Engineer: A tryptophan in a helix near the C terminus marks this site on our target, the hemin receptor from a Rhodospirillaceae bacterium.

The target sequence is: MNEKPIVPDGVGPHELRELDLMLAGEKPLAMFVDEDPGNFIIPEADFDPHVQAGTFIKGEAVYRKPDVSYAPRHVYFALPSEGWRIDAMHAINEAICTGRRKATDEDEREIGRLLGYSRAQVQAFLDWRNQLQP

The binder starts as this nanobody: EVQLVESGGGLVQPGGSLRLSCAASGFPFSFFAMSWVRQAPGKGLEWVSYISSGDDNTNYADSVKGRFTISRDNSKNTLYLQMNSLRAEDTASYYCARLPTLENLKFVWGQGTLVTVSS

Here is the predicted structure of the unmutated complex.
């Protein structure tokens, strides 16, 4: 496959900018996904000093299905007044990742809202992702 | 070092079957939806099949419905495409693709595996 899909304008404007946007008070929540066991590259180490300083709050969870040796590990960082977003995001991801219910487009819209994306930005992502399948 | 490595391609006669595999490494496979994409010689990309991260939602191009089955084994970090009743027009390079999320927009695909359907 010699042609990469190009990320359209308006899709994912926070990617690779999460720390800067949160330090500026412009992004309320960032989420990164690793694996347990595993050691994938996520920017956790760049955020942790700000948690220690009290500038961010941190949540993390591993969403393991029974009898499976691996699981996604979610790490959440939020502004101090936005901790409710960690709880809301955890509830969505736990239900989906443990298999209690199916993900819906409404879940993706709520995830985007919790992360601080506009409704238009989330819709642009959904439109693009729908082009990457039959 | 995110990698997707396809295998299982080869030469097969019309009406035959092949099973493609895609070994994933370097990322949390169970979190991502996956697709199979193919490219026939001299042609553009065709999105063949899709499977959700939890393997509970699948979709297929009309050209392969009823003949191809996508599946995944999240415990083995492996995506599969079972191809039955193969036809000459199925001749293509087949690529395994990791679909983007709001949190990770990097699109990832492998080197591909060649399927040739010829008598």
């Amino acid at each position: 496959m010699n042609e990469k899909p190009i990320v359209p304008d308006g899709v994912g404007p926070h990617e690779l900018r999460e720390l800067d946007l949160m330090l500026a008070g412009e992004k309320p929540l960032a989420m990164f996904v690793d694996e347990d066991p595993g050691n994938f590259i996520i920017p956790e180490a760049d955020f942790d000093p700000h948690v220690q300083a009290g500038t961010f709050i941190k949540g993390e969870a591993v969403y393991r299905k029974p009898d499976v040796s691996y699981a996604p590990r979610h790490v959440y960082f939020a502004l101090p007044s936005e901790g409710w977003r960690i709880d809301a995001m955890h509830a969505i991801n736990e239900a989906i990742c443990t298999g209690r219910r199916k993900a819906t487009d409404e879940d993706e819209r709520e995830i985007g809202r919790l992360l601080g994306y506009s409704r238009a930005q989330v819709q642009a992502f959904l439109d693009w992702r729908n082009q990457l399948q039959p | 070092e995110v990698q997707l490595v396809e295998s299982g391609g080869g030469l097969v006669q019309p009406g035959g079957s092949l099973r493609l595999s895609c070994a994933a490494s370097g990322f949390p496979f169970s979190f991502f939806a996956m697709s199979w994409v193919r490219q026939a010689p001299g042609k553009g990309l065709e999105w063949v099949s899709y499977i959700s991260s939890g393997d509970d939602n699948t979709n297929y191009a009309d050209s392969v419905k009823g003949r191809f089955t996508i599946s995944r084994d999240n415990s083995k970090n492996t995506l599969y495409l079972q191809m039955n009743s193969l036809r000459a027009e199925d001749t293509a390079s087949y690529y395994c693709a990791r679909l983007p999320t709001l949190e990770n927009l990097k699109f990832v695909w492998g080197q591909g595996t060649l399927v040739t359907v010829s008598s």

Analyst: The structures and the changes in binding are all computed, not measured. Numbering is sequential along each chain, with no antibody scheme. Each mutant is compared with the best design so far, the template.

Engineer: What is the net effect on binding of G26->N in CDR1?

Analyst: No net effect is predicted, so the template stays. The binder's glycine only grazes target F40, and asparagine does the same. Elsewhere, binder D56 gains a backbone hydrogen bond to target K102 and binder S75 meets target Y70, with no evident benefit.

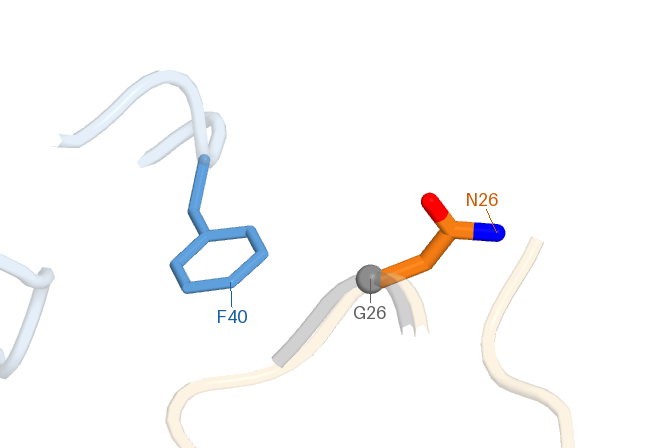
G26->N beside target F40, with the old side chain gray, the new one orange and target residues blue. Here and below, any dashes link polar atoms that lie close in one sampled model; the text counts only contacts that most of the models share.

Engineer: What would you anticipate from P100->E in CDR3?

Analyst: A steep decline in predicted binding. The proline rests against target F125, L132 and that tryptophan, W128. With glutamate there is no reliable pose to inspect, but a charge is probably costly to bury among such nonpolar side chains.

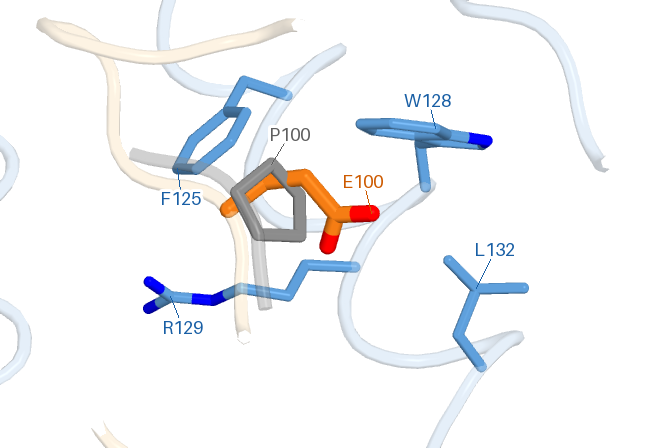
P100->E with target F125, W128, R129 and L132.

Engineer: Is G26->V expected to enhance or reduce affinity?

Analyst: It is expected to do neither. Valine, like glycine, only brushes target F40. Since neither a polar nor a nonpolar replacement matters, this position seems peripheral. Glycine stays.

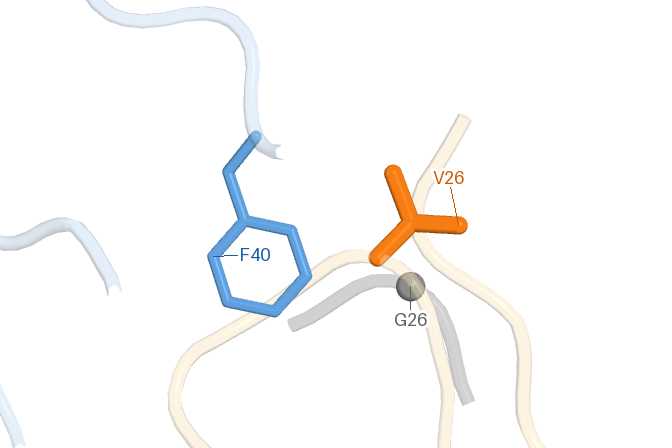
G26->V beside target F40.

Engineer: What is the net effect of combining Y50->F in CDR2 with P100->L?

Analyst: A large predicted loss. Binder Y50 lies against target Q133, whereas phenylalanine keeps no stable contact. Leucine retains target F125 and W128, trades L132 for R129 and makes a backbone hydrogen bond to Q133. The pose shifts, bringing binder F31 against target E35, Y70 and A71. However, binder S35 and N59 lose their hydrogen bonds to the backbones of target L132 and P134, and binder Y95 leaves target M1. Neither mutation can be blamed alone.

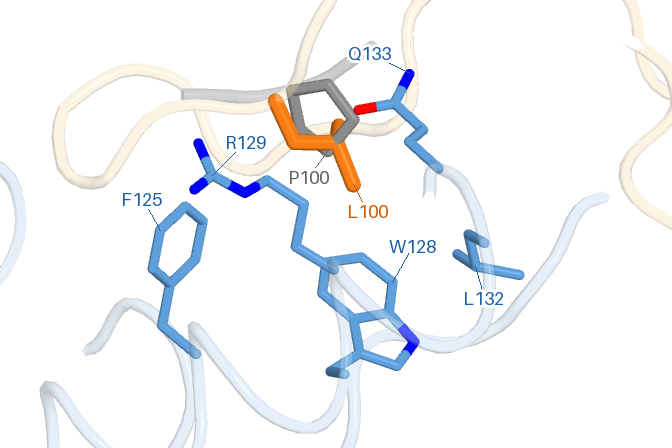
P100->L with target F125, W128, R129, L132 and Q133.

Engineer: If we try N59->Y in CDR2, what should happen?

Analyst: Modelled binding declines. The asparagine hydrogen-bonds to the backbone of target P134, while tyrosine merely skims Q133. Binder S35 also loses its bond to target L132, and binder W109 its contact with target E3. A bulky ring probably cannot reproduce the short amide's geometry at the target's tail.

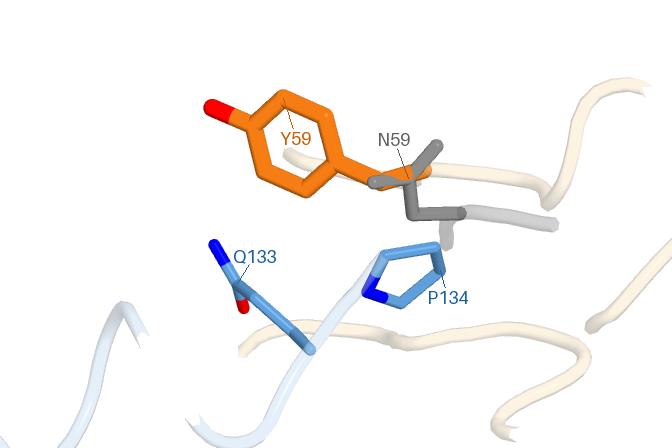
N59->Y with target Q133 and P134.

Engineer: Would P100->V together with L105->Y, both in CDR3, raise or lower affinity?

Analyst: The pair is expected to lower it sharply. In the template, P100 occupies its aromatic patch, while L105 nestles against target V11, G12, E15 and F125, with a backbone hydrogen bond to E15. The mutant cannot be placed with confidence. Losing proline's rigidity or crowding in a larger ring could each be responsible.

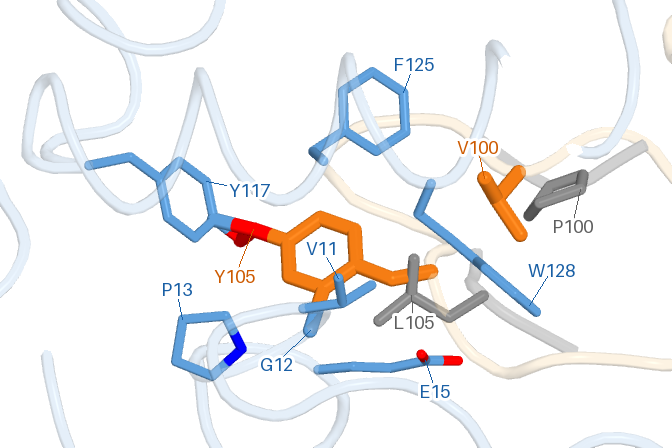
P100->V and L105->Y with target V11, G12, E15, F125 and W128.

Engineer: How does binding change overall with Y50->M?

Analyst: The prediction is a net loss. Methionine hardly reaches target Q133, where tyrosine packs. The hydrogen bonds from binder S35 and N59 disappear again, as does binder Y95's contact with target M1. Both mutants lacking Y50 share these losses, suggesting that tyrosine helps position the target's tail.

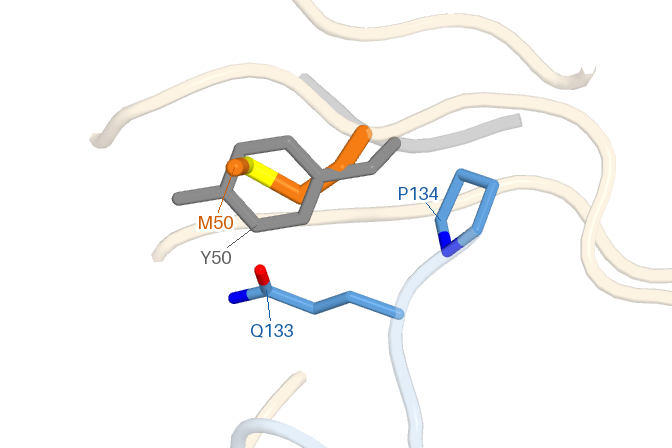
Y50->M with target Q133 and P134.

Engineer: What do you anticipate from E103->A plus F107->M in CDR3?

Analyst: An improvement in predicted binding, and this mutant becomes the template. Binder E103 packs against target M31, while alanine only grazes M31 and E15. Methionine keeps the phenylalanine's contacts with target P5 and L132 and adds W128. In the binder's framework, W47 gains target P5 and W109 loses target E3. Removing a charge near target E15 may help, as may a flexible nonpolar side chain, but their contributions cannot be separated.

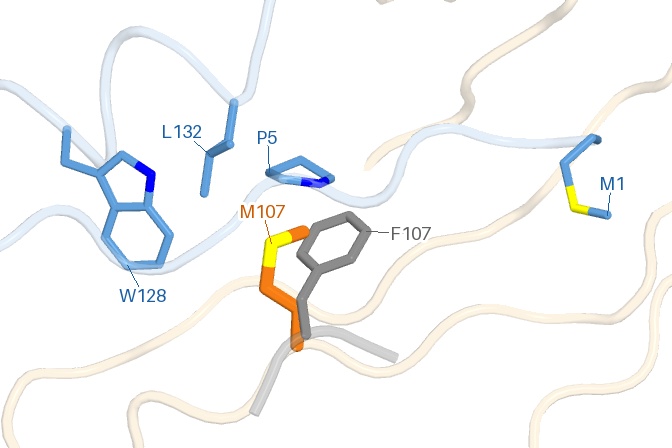
F107->M with target M1, P5, W128 and L132.

Engineer: Is S30->A in CDR1 affinity-enhancing or affinity-reducing?

Analyst: Neither, by the prediction, so serine stays. It has only a glancing contact with target P72, and alanine has no lasting one, so the hydroxyl appears dispensable. Binder M107 also slips off target W128 at no apparent cost.

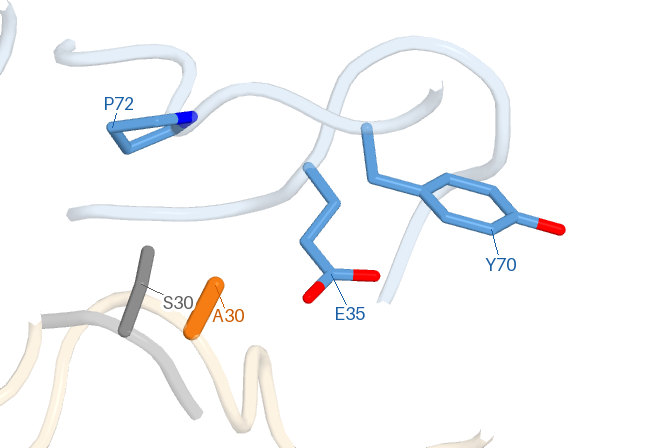
S30->A with target E35, Y70 and P72.

Engineer: What is the net result of giving the template P100->D?

Analyst: A large loss in computed binding. As with glutamate, no dependable pose emerges to replace proline's packing on target F125, W128 and L132. Both acids fare badly despite their different lengths, which points to the charge, the loss of the ring, or both.

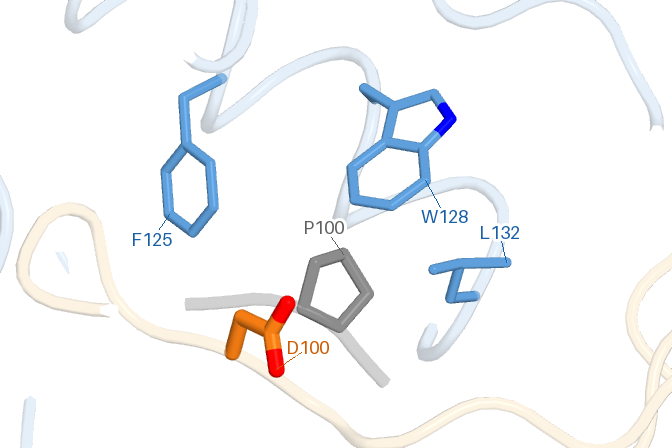
P100->D with target F125, W128 and L132.

Engineer: And what would you expect from L102->I in CDR3?

Analyst: Stronger predicted binding, so it is carried forward. Leucine contacts target Y117, V122 and F125. Isoleucine gives up V122, keeps the aromatics and adds E108, I111 and G112, with a backbone hydrogen bond to E108. The side chains are the same size, so branching nearer the backbone probably fits this helix better. CDR1 contacts change too: binder P28 trades target D34 and F40 for P72, and binder F31 trades target V33 for C97.

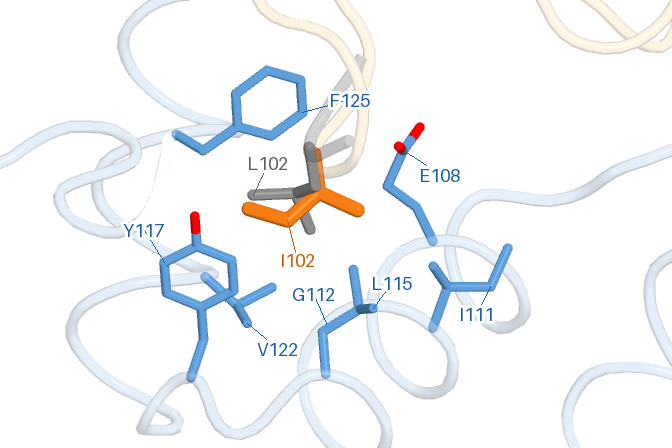
L102->I with target E108, I111, G112, Y117, V122 and F125.

Engineer: Should S53->A in CDR2 strengthen or weaken affinity?

Analyst: It is expected to strengthen it, and it joins the template. Serine and alanine both just brush target A103, and the only added contact is elsewhere, between binder L45 and target K4. The local contacts do not explain the gain.

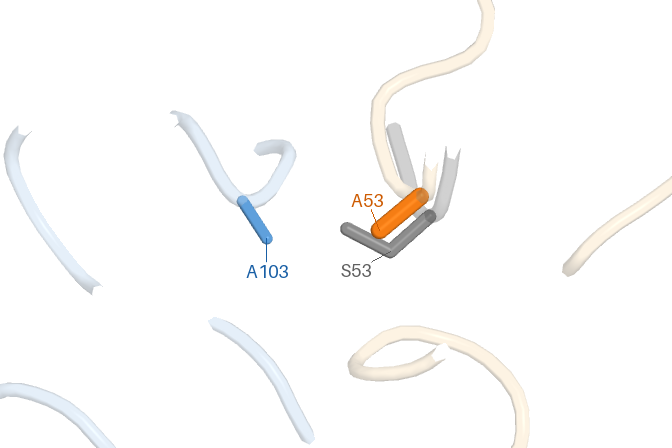
S53->A beside target A103.

Engineer: Next door, what is the net effect of G54->A?

Analyst: A predicted loss, so glycine stays. It lightly touches target K102 and A103, while alanine holds no steady contact. Binder M107 and W109 pick up target L132 and P5, respectively, without compensating. The loop may need a backbone conformation that glycine adopts more easily.

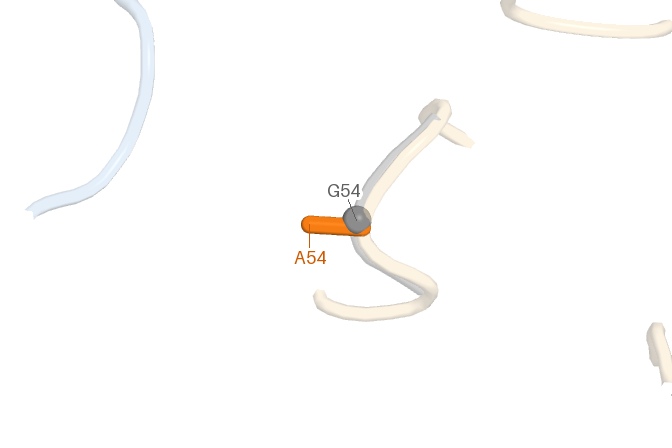
G54->A, with the old binder laid onto the new pose and no target residue near enough to draw.

Engineer: If the binder carries S35->G in CDR1, what do you anticipate?

Analyst: A severe decline in modelled binding. Serine hydrogen-bonds to the backbone of target L132, and glycine, lacking the hydroxyl, makes no stable contact. Binder E1 loses its backbone bond to target E35, and binder L45 and W47 part from target K4 and P5. New packing by binder P100, M107 and W109 does not make up for this, so the serine looks like an anchor.

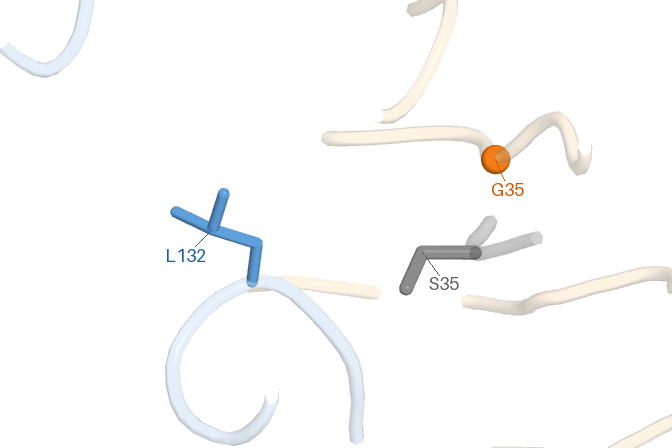
S35->G beside target L132.

Engineer: Is F31->V, also in CDR1, likely to enhance or reduce affinity?

Analyst: It is expected to reduce it. The phenylalanine spans target N93, I96 and C97, whereas valine reaches only I96 and is presumably too short to cover that helical surface. Binder M107 gains target L132, but binder E1 loses its bond to target E35.

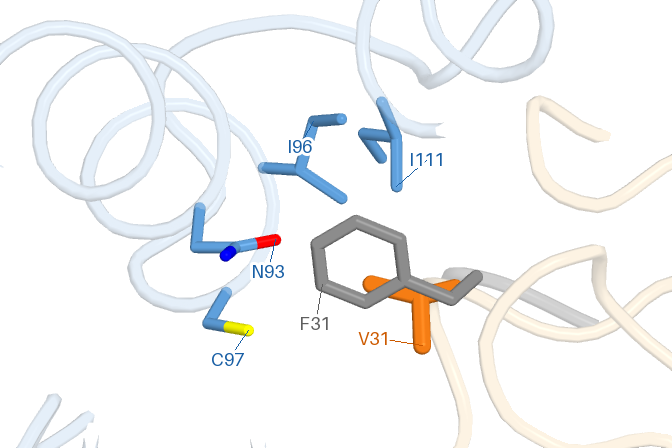
F31->V with target N93, I96, C97 and I111.

Engineer: Which design comes out best overall?

Analyst: The one carrying S53->A, L102->I, E103->A and F107->M. It is predicted to bind far better than the start, with a confidently modelled interface.

Its sequence is: EVQLVESGGGLVQPGGSLRLSCAASGFPFSFFAMSWVRQAPGKGLEWVSYISAGDDNTNYADSVKGRFTISRDNSKNTLYLQMNSLRAEDTASYYCARLPTIANLKMVWGQGTLVTVSS

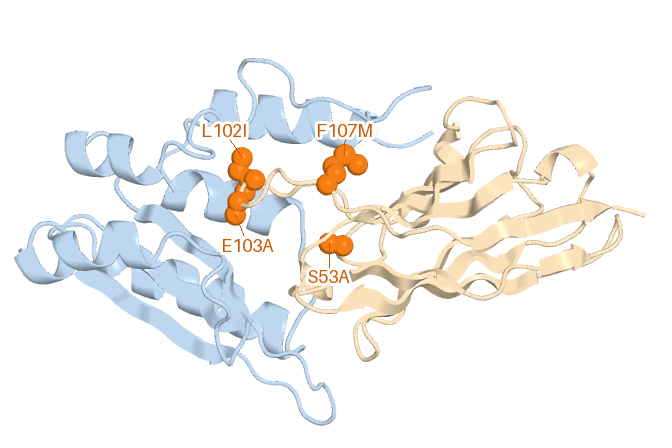
The whole final complex, with the target pale blue, the binder pale orange and the side chains that differ from the start as orange spheres.

Engineer: So what does this target want from a binder?

Analyst: The predictions favor a nonpolar CDR3 face: P100 against target F125, W128 and L132, I102 against target I111 and Y117, and L105 beside target V11 and F125. Binder A103 and M107 are favored as a pair. At the target's tail, they favor hydrogen bonds from binder S35 and N59, with aromatic packing from binder W47 and Y50. Elsewhere on the binder, they prefer a large ring at 31, alanine at 53 and glycine at 54, while 26 and 30 tolerate the replacements tried. They argue most strongly against putting an acid at 100 or stripping the serine side chain from 35.